Engineer: What is the methionine that sits beside a phenylalanine on this target, on a surface otherwise rich in arginine and lysine?

Analyst: It belongs to the 23S rRNA (adenine(2503)-C(2))-methyltransferase RlmN from Elusimicrobiota, and it offers a greasy patch amid positive charge. All structures and binding effects here are computed, with none measured in a laboratory.

Engineer: The target sequence is: MDFEKLKTHLAAHGVQKYRLTQIRKAVYEQGVRSWDQMSAVPAPLREELAPQFPMLSCKLAALRISKVSDARKALLEFKDGARIETVLLNAGSGWSVCVSSQVGCPVRCVFCATGKMGFKRNLSAIEIEEQVLFWLQHVRQEKLAQRISSVVFMGMGEPFMNYTEVVKAIGLISSHDGLGIGQRHISVSTSGFPRGIMKLASDLPQVNLALSLHTVDDLERSRLMPINRRFGLDDLKKALELYIKRTKREVFLEYAVMAGHNDSPAHARKLIEWVRSISGSYLLHVNLIPCNKVKGSQFEASTGDAERFAARLLPAGVKATVRKSLGHDIAAACGQLAAGSEGKR

The starting minibinder, 91 residues long, is: RLQRLDDDDDDDEGLYYYEDDDGEYEFLADVRRNEKGELHAVVAISNFDELSKERIKEIKKKVRDLLREELPGEKLVIRFANANGSEVETN

Folding the sequences together gives this model.
Amino acid sequence: MDFEKLKTHLAAHGVQKYRLTQIRKAVYEQGVRSWDQMSAVPAPLREELAPQFPMLSCKLAALRISKVSDARKALLEFKDGARIETVLLNAGSGWSVCVSSQVGCPVRCVFCATGKMGFKRNLSAIEIEEQVLFWLQHVRQEKLAQRISSVVFMGMGEPFMNYTEVVKAIGLISSHDGLGIGQRHISVSTSGFPRGIMKLASDLPQVNLALSLHTVDDLERSRLMPINRRFGLDDLKKALELYIKRTKREVFLEYAVMAGHNDSPAHARKLIEWVRSISGSYLLHVNLIPCNKVKGSQFEASTGDAERFAARLLPAGVKATVRKSLGHDIAAACGQLAAGSEGKR
Amino acid sequence: RLQRLDDDDDDDEGLYYYEDDDGEYEFLADVRRNEKGELHAVVAISNFDELSKERIKEIKKKVRDLLREELPGEKLVIRFANANGSEVETN
């Protein structure tokens, strides 16, 4: 819902300011899905406002629920027919929402289904925030939880190529008058844009940064992630040093383990050396993720492959965690989002 | 200075990057051929500050000039993938 437009509309029609507060509480605190559920707001006012101010500007096109993990995937369709996927997951510390920032993604990473669908457009701040609001309504309706605990920008798109809308969306998500999810519980993942990293450190120093690293060989990384040809590992090192100096915040290094491609003893040695070379390296944490098979990709790994690679890092004092690949049975795990471009009829 | 970031093969399809000299903006262009053989560039512009309508128009002109210079003699359709609420701009 566009609350800034609603506020202006209510003021122009002489409606008392406490009505805006009632509507905000119904939407964000009670998680109502429709105007007719707002019993504290008079019925004539609800009937007037409902056509102009829908709860969500998107509709649910499909919902998939994992049979093997606490993961759910929604296909959302916007008024222009654009489709994105968003994920609800719980790894044991509460319910997290994985949001998309673009329709498709321009960065063409070879290990990811999103890069294969092509880039269509950016999402607006409202379209990003409504992914979290959709899941809040869902967890309340399903009696799973009363709140969303965290948000991660690890869905479709490169957040730093939609920077302005992403920053606005984080403002909406973290607002005390809205979803109230503190910025320390919001993470932004990037393929590696130094200006975006440094700007985030200035604009939103409380937000967590994740870097999609995946290897520490520039030739290999350039083949996996074309942006590395412009911003190589040395440029990323310098950007991370400035981020850490400015924010004093931990940075997560995402490493999709691809068996036989990036998981050798030589890769581990290079990763240890690169991590240790970074000022503030005690704030670096490597997240090892078994690469999920996607259509048209040769890359995959088991949990055991990731654990073997982790065993090479930990004795060297590099912080590393093997992350669970939640939602693999519904194509909701890392690298699997495709917004229905795979397997559609 | 416009730069092609993916492997250099005989196809003009690819990912193109540009960074403004003053650091005001950067852009990515995802260039793909349609079934008619026409190149379609979908452009994301990373603006770190709000820009005036006039400045955005100037930047879009610069983007078009850079892409047409890099891809001469091609039938090129350029689309700007903005997200100003429900608004979408096309070339």

Analyst: That methionine is Met161. Every residue we mention with a number above 100 is the target's, and the rest are the binder's.

Engineer: What does Leu15Tyr+Asp49Phe do? Leu15, on the first strand, rests against the target's Val107, and loop residue Asp49 forms a salt bridge with Lys199.

Analyst: Predicted affinity is about the same, so the starting design stays. Tyr15 hydrogen-bonds to the backbone of Pro106 and Val107, while Phe49 lies against Lys199. The added contacts may offset the lost salt bridge.

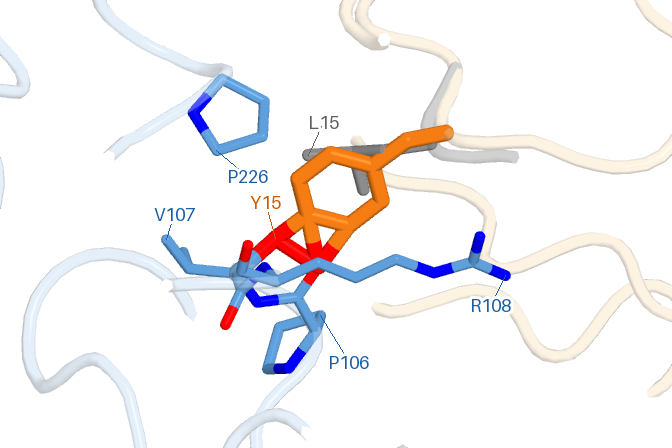
Leu15Tyr with Pro106, Val107, Arg108 and Pro226; close-ups show the old side chain in gray, the new in orange and target residues in blue. Dashes in these pictures mark polar contacts in a single prediction; the text goes by what most predictions agree on, which may be fewer bonds.

Engineer: And Gly23Gln+Ala81Glu, both in loops? Gly23 grazes Arg195, while Ala81 sits against Phe119 and Arg121 and pairs its backbone with that of Asn122.

Analyst: This variant has lower predicted affinity and is dropped. Gln23 makes a backbone hydrogen bond to Arg195, but Glu81 loses the pairing with Asn122 and forms no salt bridge. Glutamate may be too bulky there, though either mutation could be responsible.

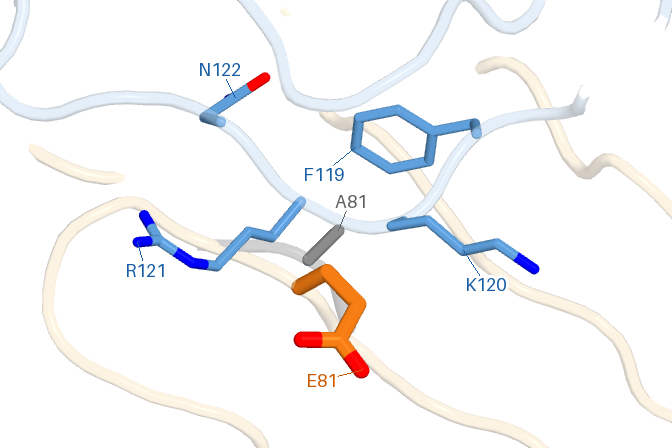
Ala81Glu with the target's Phe119, Lys120, Arg121 and Asn122.

Engineer: How about Glu26Gln+Asn47Leu? On the second strand Glu26 lies against Met161, and on the third Asn47 hydrogen-bonds through its backbone to Thr164.

Analyst: Predicted affinity is higher, making this the best design so far. Gln26 keeps Met161 and adds a hydrogen bond to the Phe160 backbone, while Leu47 hardly meets the target. An amide can donate a hydrogen bond and probably suits a greasy neighbor better than a carboxylate, but neither mutation appears alone.

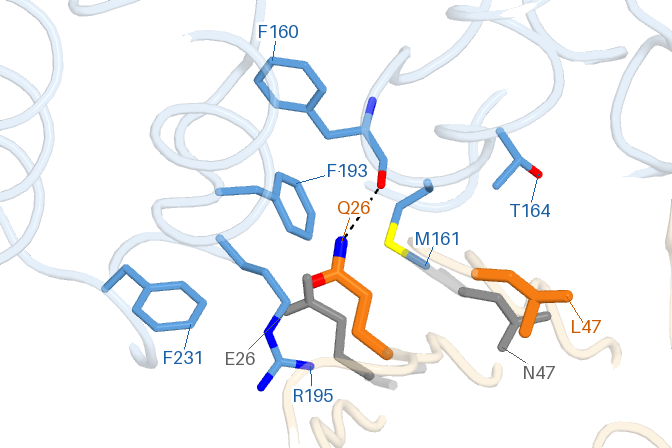
Glu26Gln+Asn47Leu with target residues including Phe160, Met161 and Thr164.

Engineer: From that design, what about Gln3Ala+Arg32Leu? Gln3 now bonds to the Arg229 backbone and touches Arg230, and Arg32 sits near the like-charged Arg108.

Analyst: There is little change in predicted affinity, and neither mutation is kept. Both new side chains only brush the target. Relief from repulsion may balance the lost contacts, or both positions may matter little.

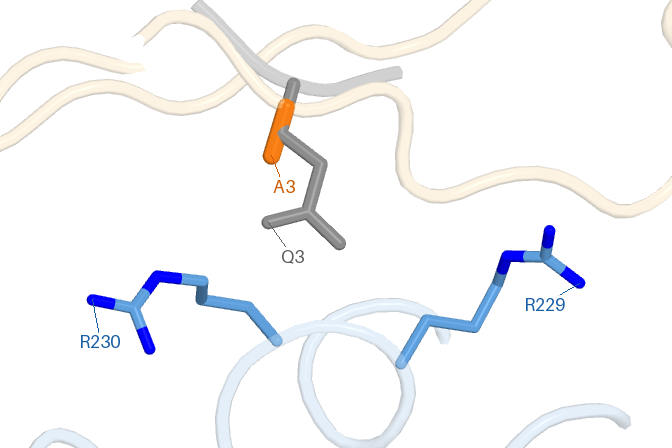
Gln3Ala with the target's Arg229 and Arg230.

Engineer: Take Gln26Leu+Phe27Met+Phe48Ala. Gln26 contacts Phe160 and Met161, Phe27 skims Met161, and loop residue Phe48 nestles against Tyr163, Arg195 and Lys199.

Analyst: Predicted affinity comes out lower, so all three are discarded. Leu26 touches Met161 and Phe193 but gives up the hydrogen bond, Met27 stays marginal, and Ala48 retains only a backbone bond to Lys199. Losing the ring and the amide are both plausible costs.

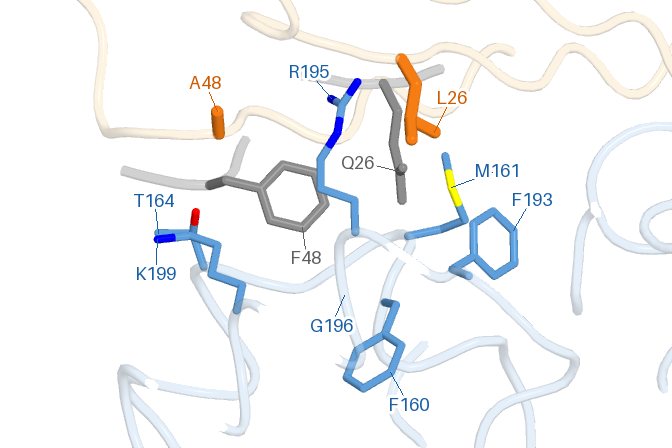
Phe48Ala and Gln26Leu with target residues including Phe160, Met161, Arg195 and Lys199.

Engineer: What of Leu5Ala+Glu19Lys+Leu47Glu? Leu5 covers Pro226 and Ile227, Glu19 on the first strand touches Arg195 and pairs with Arg230, and Leu47 is peripheral.

Analyst: The variant is set aside, with lower predicted affinity. Ala5 reaches only Pro226, Lys19 finds no steady partner, and Glu47 remains peripheral. A positive charge near arginines and a smaller hydrophobic side chain could each hurt.

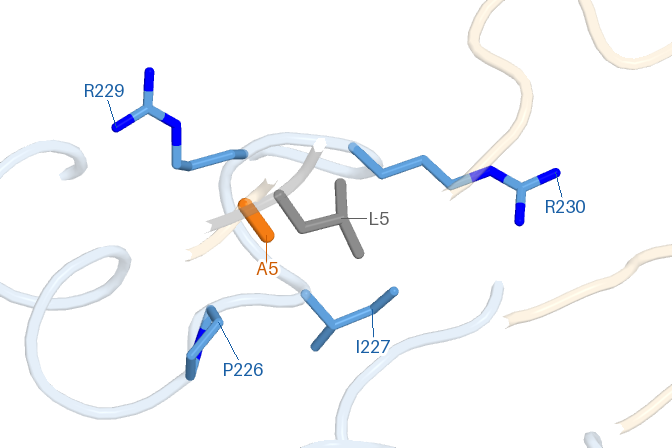
Leu5Ala with the target's Pro226, Ile227, Arg229 and Arg230.

Engineer: Does Asp7Ala+Asn82Ser matter? In the loops, Asp7 forms a salt bridge with Arg229, and Asn82 scarcely reaches Arg121 and Asn122.

Analyst: Predicted affinity holds roughly level, and the design stays as it is. Ala7 loses the salt bridge, and Ser82 is just as marginal as the asparagine. That bridge seems dispensable, perhaps because water competes for it.

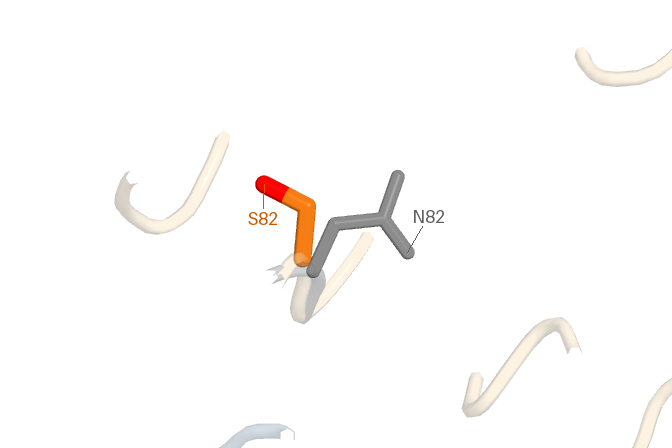
Asn82Ser, with no target residue close enough to be drawn.

Engineer: And larger residues in place of the same aspartate and asparagine, Asp7Trp+Asn82His?

Analyst: Predicted affinity is again similar, so these are left out too. Trp7 lies against Arg229, and His82 makes little contact. Both positions appear tolerant of size.

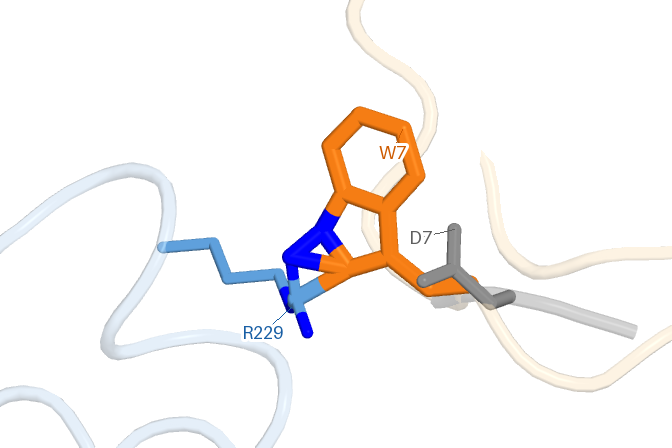
Asp7Trp with the target's Arg229.

Engineer: What happens with Tyr17Gln+Asp30Val? Both are on strands, Tyr17 against Phe193, Ile227, Arg230 and Phe231, and Asp30 paired with Arg108.

Analyst: The pair leaves predicted affinity about unchanged and is not adopted. Gln17 hydrogen-bonds to Arg230 and still touches Phe231, while Val30 meets Pro106. Polar and nonpolar contacts may simply trade places.

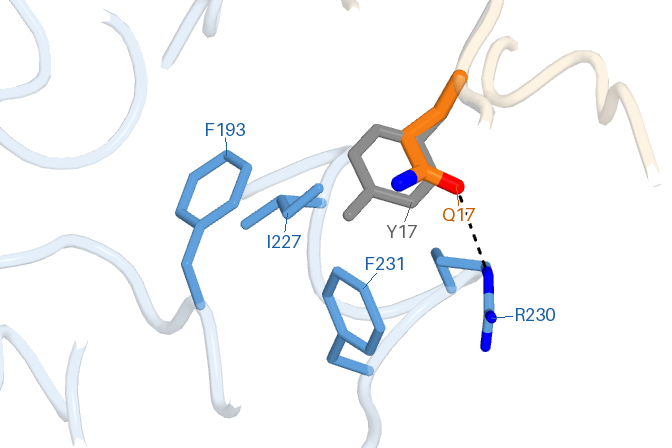
Tyr17Gln with the target's Phe193, Ile227, Arg230 and Phe231.

Engineer: Consider Glu19Pro+Phe48Lys. That changes the acid paired with Arg230 and the ring against Tyr163, Arg195 and Lys199.

Analyst: Predicted affinity is far lower, and the variant is dropped. Pro19 loses the salt bridge, and Lys48 keeps only the backbone bond to Lys199. Proline may distort the strand, while lysine replaces ring packing with a positive charge in positive surroundings. Their shares cannot be separated.

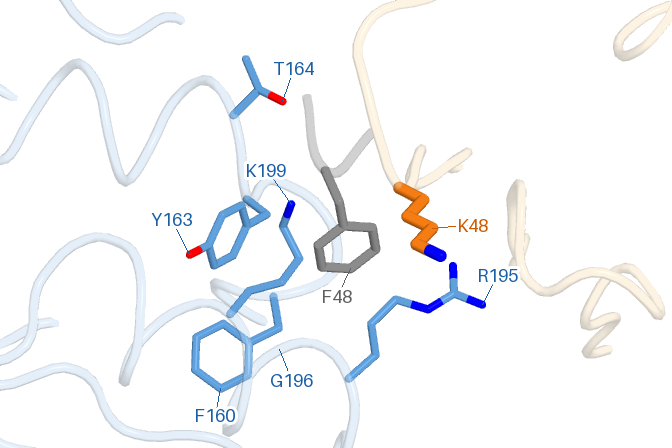
Phe48Lys with target residues including Tyr163, Arg195 and Lys199.

Engineer: How does Glu19Asp+Glu50Phe fare? Glu19 contacts Arg195 and Arg230, and loop residue Glu50 forms a salt bridge with Lys168.

Analyst: About level in predicted affinity, so nothing is carried forward. Asp19 preserves both contacts, while Phe50 has no steady one. This suggests that either acid serves at position 19 and that the Lys168 bridge is optional.

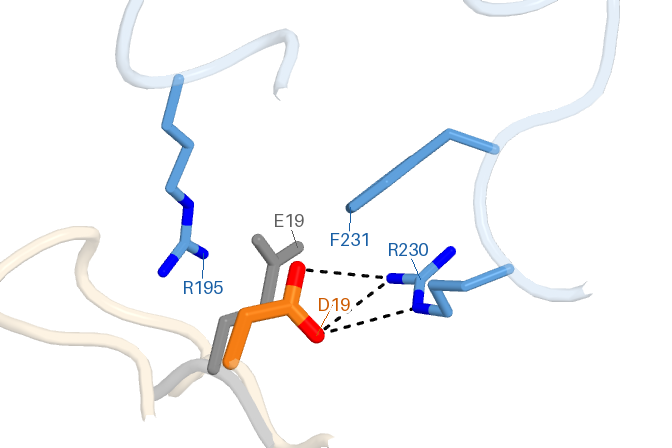
Glu19Asp with the target's Arg195, Arg230 and Phe231.

Engineer: What about Tyr17Asn+Asp30Tyr+Asn82Gln? Tyr17 covers the patch around Phe231, Asp30 pairs with Arg108, and Asn82 sits at the fringe.

Analyst: Predicted affinity hardly moves, and the best design so far stands. Asn17 hydrogen-bonds to Arg230, Tyr30 leans on Arg108, and Gln82 stays at the fringe. Apparently neither the ring at 17 nor the acid at 30 is essential.

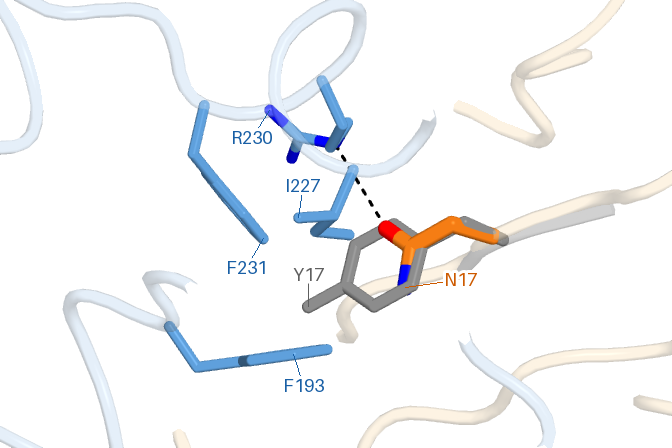
Tyr17Asn with the target's Phe193, Ile227, Arg230 and Phe231.

Engineer: And Tyr17Phe+Arg32Lys, changing that same tyrosine and the arginine near the target's Arg108?

Analyst: With predicted affinity essentially unchanged, neither is retained. Phe17 touches everything the tyrosine does, so the hydroxyl seems unnecessary. Lys32 only grazes Arg108.

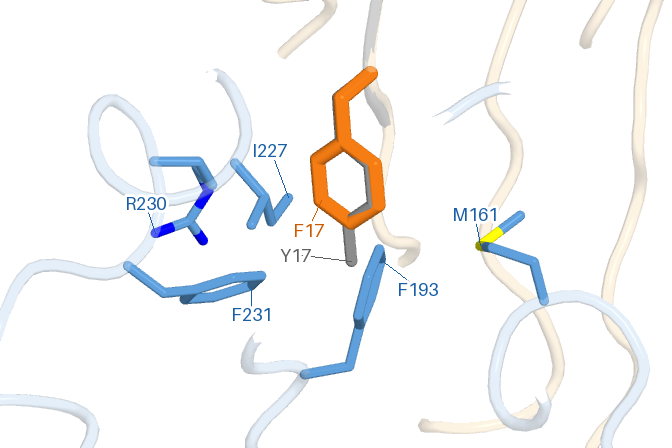
Tyr17Phe with target residues including Phe193, Ile227, Arg230 and Phe231.

Engineer: What does Asp6Thr+Ser46Asn+Ala81Gly do? Asp6 pairs with Arg108. Ser46, on the third strand, touches Met161 and hydrogen-bonds to the backbone of Phe160, Asn162 and Tyr163. Ala81 meets Phe119, Arg121 and Asn122.

Analyst: Predicted affinity is higher, and this becomes the best design so far. Thr6 rests on Pro226, while the binder's Asp8 takes over Arg108. Asn46 keeps serine's partners, and Gly81 keeps just the backbone pairing with Asn122. The amide may fit better, or glycine may ease a tight spot, but the contacts do not single out a cause.

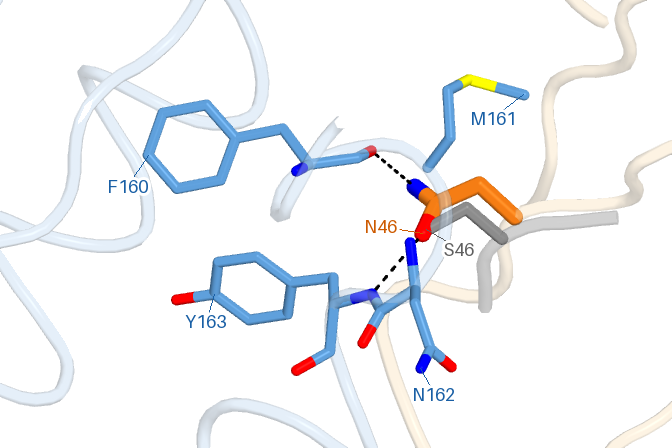
Ser46Asn with the target's Phe160, Met161, Asn162 and Tyr163.

Engineer: Building on that, what about Val42Lys+Glu50Asp? Val42, on the third strand, lies against Phe119, and Glu50 pairs with Lys168.

Analyst: No clear shift in predicted affinity results, so both are left behind. Lys42 mostly loses Phe119, while Asp50 preserves the salt bridge. The valine contact probably contributes little.

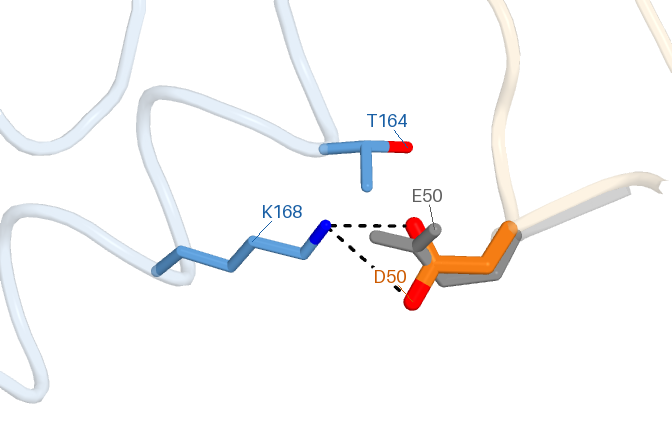
Glu50Asp with the target's Thr164 and Lys168.

Engineer: And Arg32Lys+Asp49Ser+Glu50Asp? Arg32 is near Arg108, and the two acids pair with Lys199 and Lys168, respectively.

Analyst: Predicted affinity is much the same, and the variant is not kept. Lys32 still faces a like charge, Ser49 trades its salt bridge for a backbone bond to Thr164, and Asp50 holds Lys168. The bridge to Lys199 again looks replaceable.

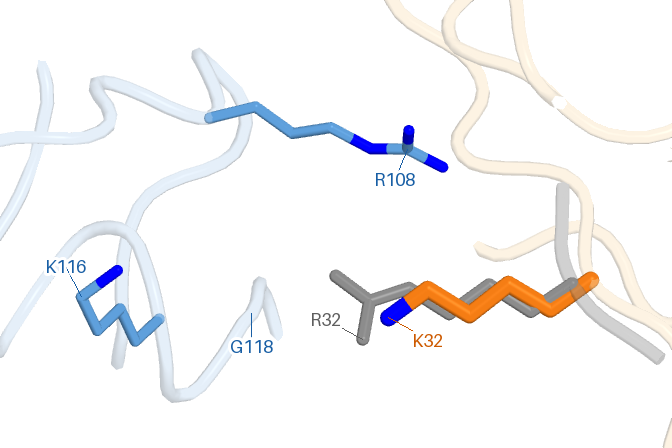
Arg32Lys with the target's Arg108, Lys116 and Gly118.

Engineer: Which design is best overall?

Analyst: The one carrying Asp6Thr+Glu26Gln+Ser46Asn+Asn47Leu+Ala81Gly. Its predicted affinity is higher than the starting design's, and its interface is modelled with confidence. Its sequence is: RLQRLTDDDDDDEGLYYYEDDDGEYQFLADVRRNEKGELHAVVAINLFDELSKERIKEIKKKVRDLLREELPGEKLVIRFGNANGSEVETN

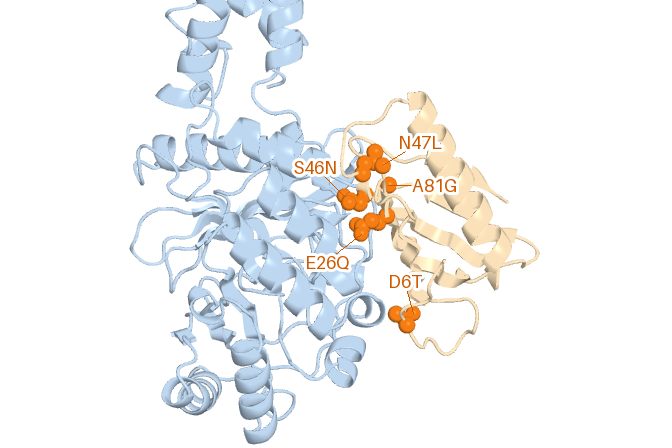
The whole final complex, with the target in pale blue, the binder in pale orange and side chains that differ from the start as orange spheres.

Engineer: So what does this target want from a binder?

Analyst: The predictions favor neutral hydrogen-bonding side chains around the target's Met161, as in the binder's Gln26 and Asn46. They favor an aromatic ring at 48 against Tyr163, Arg195 and Lys199, leucine at 5 over Pro226 and Ile227, and a small residue at 81 whose backbone pairs with Asn122. An acid at 19 also looks preferable, although it makes no steady contact in the final model. Binder positions 7, 17, 30, 49, 50 and 82 accept varied chemistry.

Because every mutation comes with others, these preferences are inferences. The predictions argue against shrinking Leu5 or Phe48, putting glutamate at 81 or proline at 19, and placing lysine at 19 or 48, where the target is already positive.